The target was the antitoxin component of a HicB-family toxin-antitoxin system from Bacillota.

Target sequence: MFVTYPAIFYKAIDYEGYVIVFPDFENGATQGDNENDAMYMAQDWLGCVLYDDFLKKKKFPKATPIEDVVIEDDEYSIKEKSFKTLVGIDIADYVKKVDTKTVKKTLTIPSYLNEMGKARGVNFSQVLQDALRQEFDID

Starting binder sequence: RDEVIELAREKAEKSPNRLETRFYLAFATELEKIGTNPVVRDRYEVQFERMARPVGPGMQEVLEAFRRLR

The two are predicted to dock like this:
């Protein structure tokens, strides 16, 4: 599931880099040391703040149209070097990439399925993961 | 946790610098929302470390307090 929000990249005066502000999130902000780093941090920030809402199927904030976003005149940023742009992530892909933790799940299955799976060299864990991803409409 | 959130908000209120205020408030807001998911918490720690770089010792104090909540 791909999501996109506008962000303001304020060019900092006092240090090398950008302050990134997200108008659609209360006090939404992050920092990057250059354009590449700033975009990376902005995408990661969206992943952080939407992570649990995605897992719980909660509603995401509405995105402000980028034409309605206003870059503020701020004495701590260089306005003529500041810009607004769209920041997007695939939140499902973000979750898959950052959640490398595995857990053990104890469960029972009919014995004939267990014997068939063992005889055929089935990876039970992979089969379960594939079925769960299909159930959650992920992938 | 509540104590770390209050520390960040207190520093935001006392800061003369709007850049510092912005990051203290960002920290407090996200910490208030953060759940018990350790994966999410680890990603937020990365974000909070980046917020601390441009602000300096005041934010470093807040970051160290957050780390002790583990």
């Amino acid at each position: 599931m791909f999501v996109t929000y506008p962000a303001i990249f304020y060019k900092a005066i006092d240090y090398e880099g950008y302050v990134i502000v997200f108008p659609d999130f209360e006090n939404g902000a992050t920092q990057g040391d250059n354009e590449n780093d700033a975009m990376y941090m902005a995408q990661d920030w969206l992943g952080c703040v939407l992570y649990d809402d995605f897992l719980k199927k909660k509603k995401f904030p509405k995105a402000t149209p980028i034409e309605d976003v206003v870059i503020e005149d701020d004495e701590y940023s260089i306005k003529e070097k500041s810009f607004k742009t769209l920041v997007g992530i695939d939140i499902a892909d973000y979750v898959k990439k950052v959640d490398t933790k595995t857990v053990k799940k104890t469960l029972t299955i009919p014995s004939y399925l267990n014997e068939m799976g063992k005889a055929r060299g089935v990876n039970f864990s992979q089969v379960l993961q594939d079925a769960l991803r299909q159930e959650f409409d992920i992938d | 946790r509540d104590e770390v959130i209050e520390l960040a908000r207190e520093k935001a209120e006392k800061s003369p610098n709007r850049l510092e205020t912005r990051f203290y408030l960002a920290f407090a807001t996200e910490l208030e929302k953060i759940g018990t998911n350790p994966v999410v918490r680890d990603r937020y720690e990365v974000q909070f470390e980046r917020m601390a770089r441009p602000v300096g010792p005041g934010m470093q104090e807040v970051l160290e307090a957050f780390r002790r909540l583990r």

Nothing was tested at the bench: all structures and effects on binding are model predictions.

## Candidate 1

N17Y with R22W underperformed the starting design in silico. In a binder loop, N17 had rested against target Y76, whereas tyrosine only grazed E75. On helix 2, tryptophan kept the arginine's contact with target V21 but lost A29, and binder R18 let go of Y76. The aromatic rings may have fitted this edge poorly.

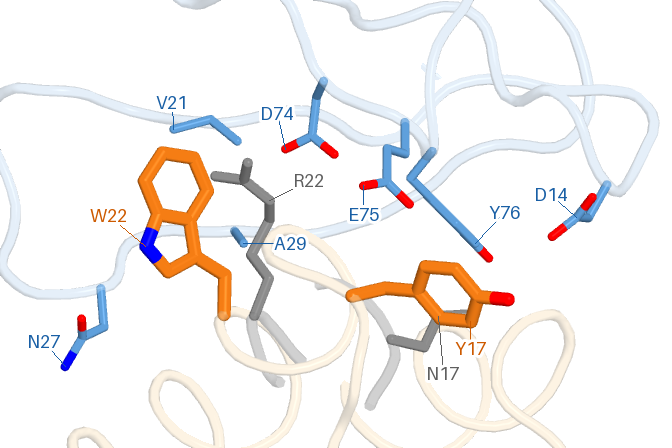
R22W and N17Y near target V21, A29, E75 and Y76, with old side chains gray, new ones orange and target residues blue. Each close-up shows one of several predicted models, with close polar atoms joined by dashes; the text goes by what most predictions agree on, which may be fewer bonds.

## Candidate 2

R53K and V62L together were predicted to strengthen binding, and this design became the current lead. On helix 3, lysine preserved the salt bridge to target D33 and added contact with Q31, a plausible source of the gain. Position 62, on helix 4, had no lasting target contact with either side chain, though an indirect contribution remained possible.

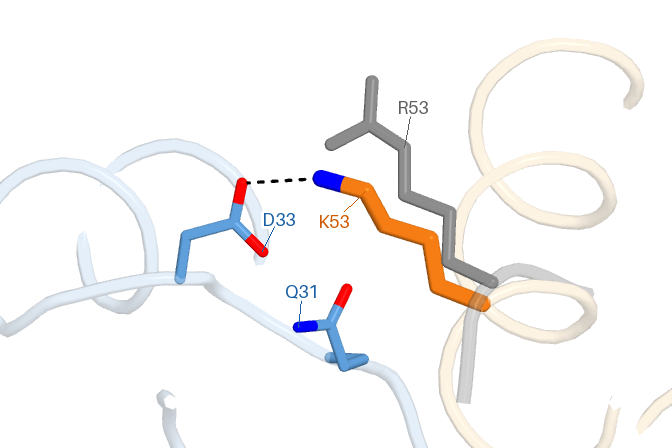
R53K beside target Q31 and D33.

## Candidate 3

A26R plus Q47R was predicted to be severely damaging. On helix 3, Q47 had hydrogen-bonded to target T30, D44 and the M41 backbone. Arginine formed a salt bridge with D44 but gave up the other two bonds. Binder R26 reached target N27, W45 and the E26 backbone, while binder T29 lost its hold on E26 and N27. Two long side chains probably crowded sites suited to shorter ones.

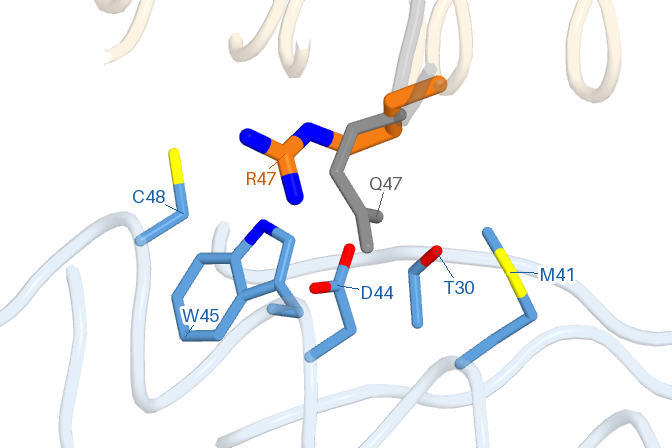
Q47R among target T30, M41, D44, W45 and C48.

## Candidate 4

L25N and T29K, both on helix 2, were predicted to weaken binding. Asparagine still touched target N27, as leucine had. Lysine gained a salt bridge to target E26 but lost the threonine's hydrogen bond to N27. An exposed charge pair may have been poor compensation for that bond and the leucine's nonpolar surface.

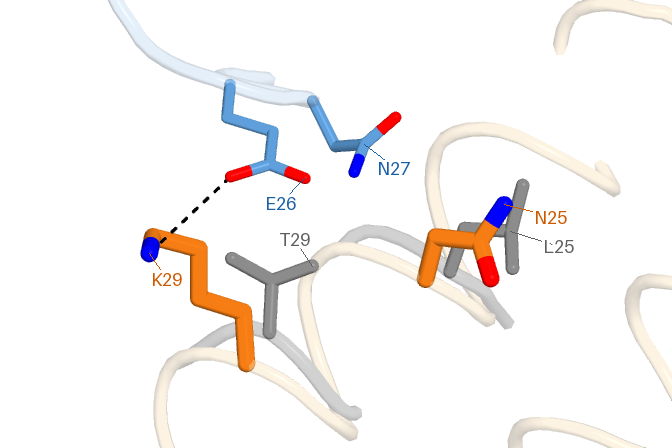
L25N and T29K beside target E26 and N27.

## Candidate 5

Shortening two helix 3 residues, through V40A and R43S, was predicted to be damaging. Alanine still met target Y51. Serine kept contact with target C48 and hydrogen-bonded to Y94, but the arginine's salt bridge to D44, hydrogen bond to target Y40 and contact with V98 all went. Losing both reach and charge was a likely cost.

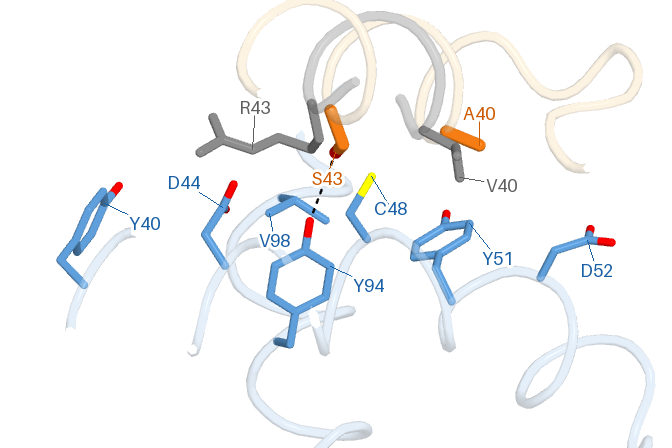
V40A and R43S with target Y40, D44, C48, Y51, Y94 and V98.

## Candidate 6

The pairing of R22Y and V40L underperformed the current lead in silico. Tyrosine spread across target V21, N27, G28 and A29, bonding to the G28 backbone but dropping the arginine's hydrogen bond to Y76. Leucine added target C48 to the valine's contact with Y51. Binder L19, T29 and Y44 each lost a contact, so local gains may have come at the expense of the wider fit.

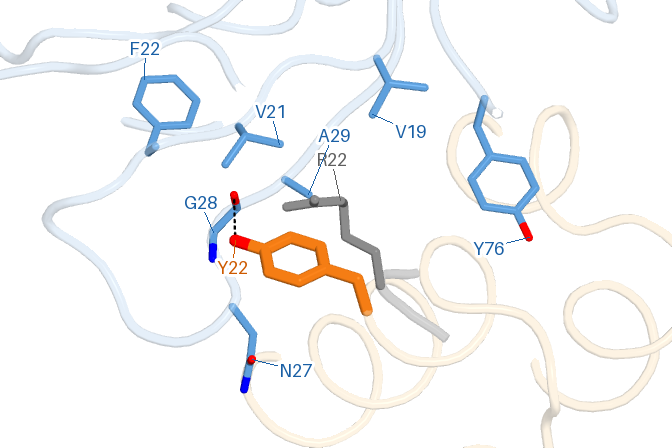
R22Y near target V21, N27, G28, A29 and Y76.

## Candidate 7

With A26P and N37L, binding was predicted to weaken sharply. Proline sat closer to target N27 and A29 than alanine had, and leucine, in a binder loop, settled against target Y51. However, binder R22 lost both V21 and A29 on the target. Proline lacks a backbone amide hydrogen and may have distorted helix 2.

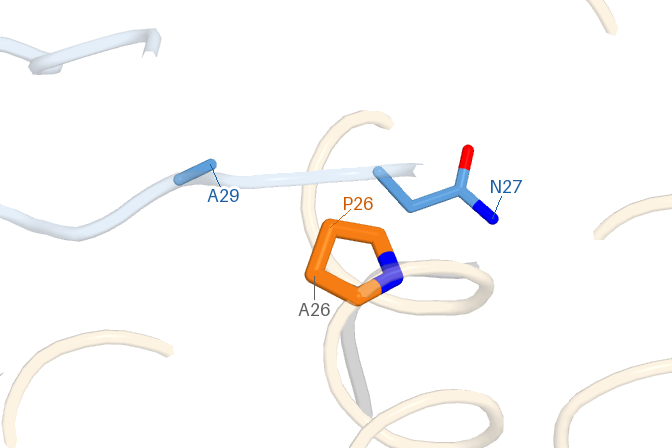
A26P beside target N27 and A29.

## Candidate 8

Q47A combined with K53Q underperformed in silico. Alanine could make none of the glutamine's hydrogen bonds to target T30, D44 and M41, and no longer reached W45. Neutral Q53 gave up the salt bridge to target D33 and the contact with Q31. Either loss of polar pairing could have contributed.

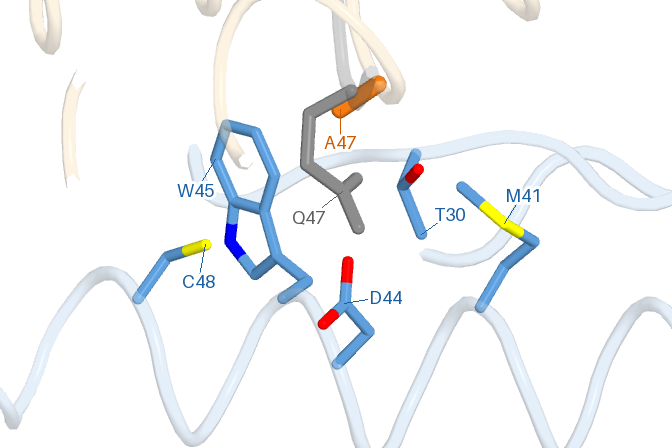
Q47A among target T30, M41, D44, W45 and C48.

## Candidate 9

L25F and P38I were predicted to be damaging as a pair. Phenylalanine lay against target N27, just as leucine had. Isoleucine, at the start of helix 3, made firmer contact with target K101, and binder R18 gained a salt bridge to D74. These contacts did not explain the setback.

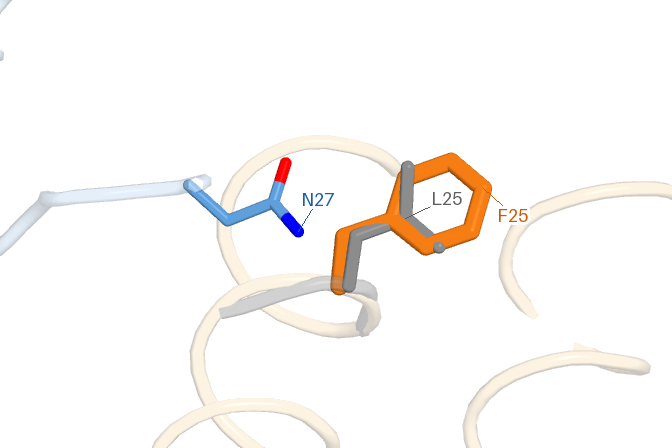
L25F next to target N27.

## Candidate 10

R22K with F23T was predicted to weaken binding. Lysine retained target V21 but lost A29 and the hydrogen bond to Y76. F23 had covered target V19, A29 and T30, whereas threonine made no persistent contact. Uncovering this largely nonpolar strand surface was probably costly.

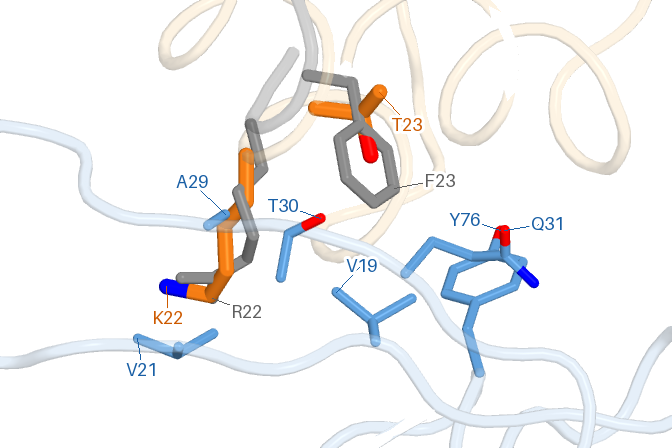
R22K and F23T facing target V19, V21, A29, T30 and Y76.

## Candidate 11

Q47H and P54I outperformed the current lead in silico, and both were carried forward. Histidine lost the bond to the target's M41 backbone but kept those to T30 and D44, while nestling against all three and W45. Its compact polar ring appeared to combine bonding with a snug fit. Isoleucine touched target Y15 and Q31 as proline had, and may have suited helix 3 better. Neither mutation was tested alone.

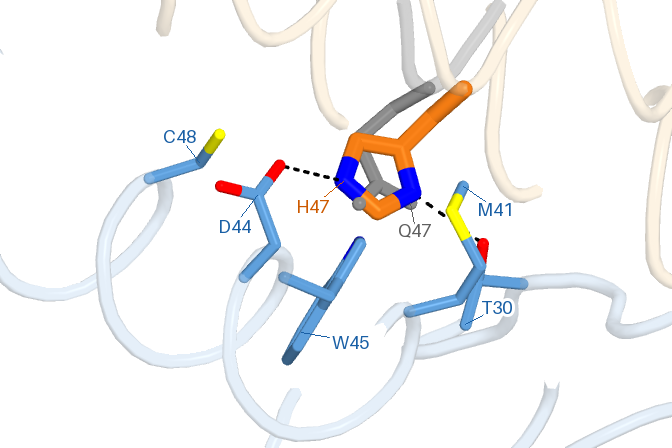
Q47H among target T30, M41, D44, W45 and C48.

## Candidate 12

R50G with I54V was predicted to be tolerated, but offered no advantage and was not kept. Glycine gave up the arginine's salt bridge to target D37 and contact with M41, while valine preserved the contacts with Y15 and Q31. The bridge seemed dispensable, unless the valine or a new bond from binder H47 to the target's W45 backbone offset its loss.

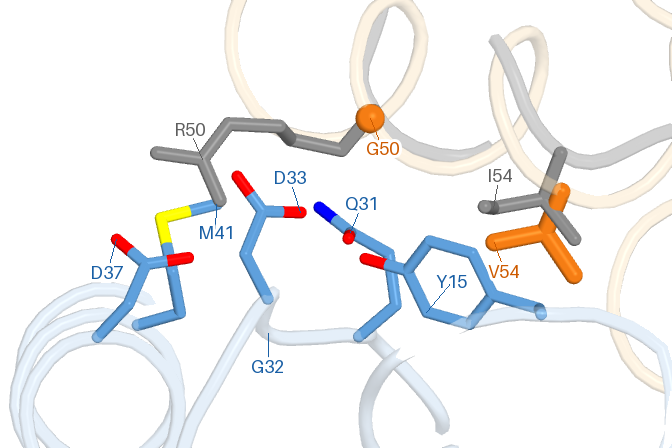
R50G and I54V near target Y15, Q31, D37 and M41.

## Candidate 13

L25I and G35V underperformed by a wide margin in silico. Isoleucine only brushed target N27, where leucine had sat firmly, and V35 found no stable partner. Binder T29 and K33 both lost interactions with target E26. Branching near the backbone may have disturbed helix 2, or strained a loop that needed glycine's flexibility.

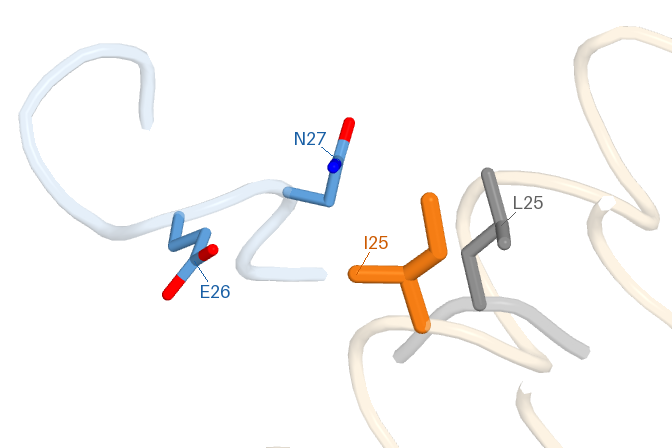
L25I near target E26 and N27.

## Candidate 14

The model rated R43K plus K53W as tolerated, and the current lead stayed in place. Lysine maintained the salt bridge to target D44 and contact with C48, and also reached V98, suggesting it could stand in for arginine. Tryptophan lost the bridge to target D33 and found nothing in exchange, so that charge pair did not appear essential here.

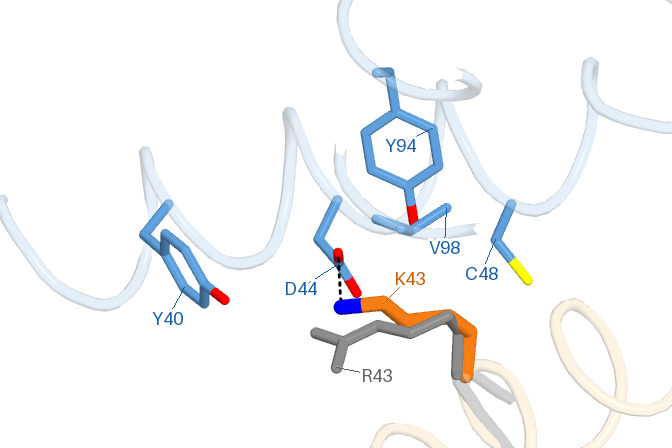
R43K among target Y40, D44, C48, Y94 and V98.

## Candidate 15

D42E and E64D left predicted binding essentially unchanged and were not adopted. These positions, on helices 3 and 4, had no sustained target contact before or after, and both remained acidic. Binder K33 lost its salt bridge to target E26 without evident cost.

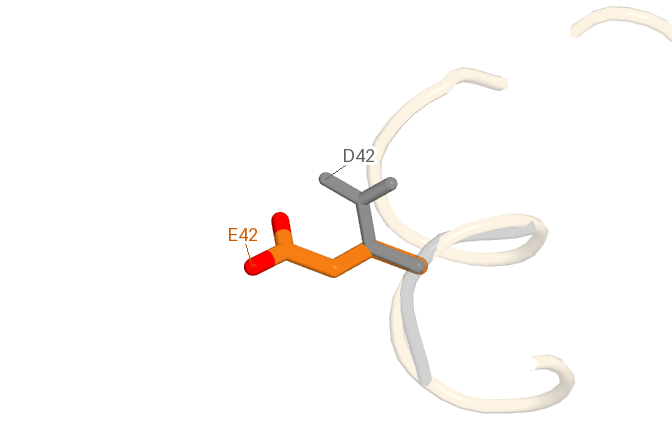
D42E, with no target residue close enough to be drawn.

## Candidate 16

N17G together with R43Y was predicted to be highly damaging. The model could not place this binder reliably, so no new contacts could be read. N17 had touched target Y76, and R43 had paired with D44 while lying against C48. Tyrosine could not supply that positive charge, and glycine may also have loosened the binder's loop.

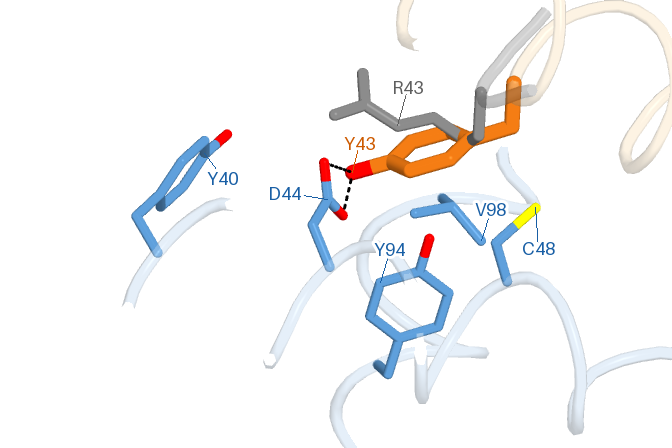
R43Y with target Y40, D44, C48, Y94 and V98.

## Candidate 17

V40L and I54V were predicted to be advantageous, and both were kept. Leucine spanned target C48 and Y51, where valine had reached only Y51, and V54 held on to Y15 and Q31. Elsewhere, binder R22 regained target A29 and its hydrogen bond to Y76, and binder E30 bonded to W45. Better nonpolar filling at position 40 was a plausible cause, although V40L had been part of a losing pair with R22Y.

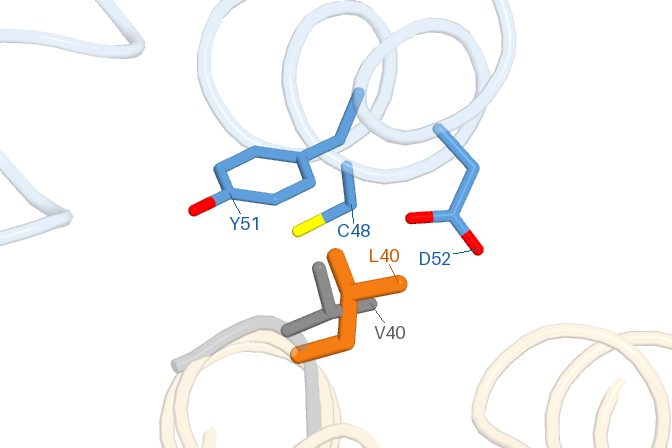
V40L beside target C48, Y51 and D52.

## What the predictions favor

Candidate 17 was the best design overall, carrying V40L, Q47H, R53K, P54V and V62L. It far outperformed the starting design in silico, with a confidently modelled interface.

Final binder sequence: RDEVIELAREKAEKSPNRLETRFYLAFATELEKIGTNPVLRDRYEVHFERMAKVVGPGMQELLEAFRRLR

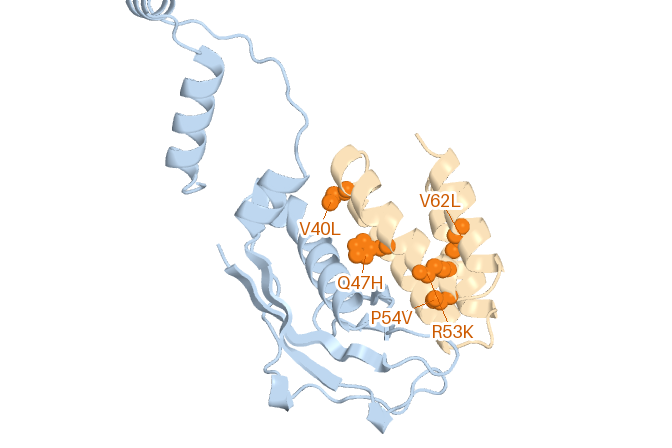
The final complex, with the target pale blue, the binder pale orange and side chains that differ from the start as orange spheres.

Mutations always came in pairs, so preferences at single positions remained inferences. On binder helix 3, the predictions favored a compact hydrogen-bonding residue at 47, ideally histidine, against target T30, M41, D44 and W45. They also favored arginine or lysine at 43 for target D44, leucine at 40 against C48 and Y51, and valine or isoleucine at 54 against Y15 and Q31. Binder V39 and Y44 contacted the target too but were never varied. The salt bridges from binder positions 50 and 53 looked more negotiable.

On helix 2, the predictions favored keeping R22 for target V21, A29 and Y76, a large nonpolar F23 over V19, and L25 and T29 beside N27. The changes to avoid were aromatics at binder position 22, arginine or proline at 26, valine at loop position 35, loss of the positive charge at 43, and alanine or arginine at 47. New contacts often failed to improve predicted binding when established ones were lost.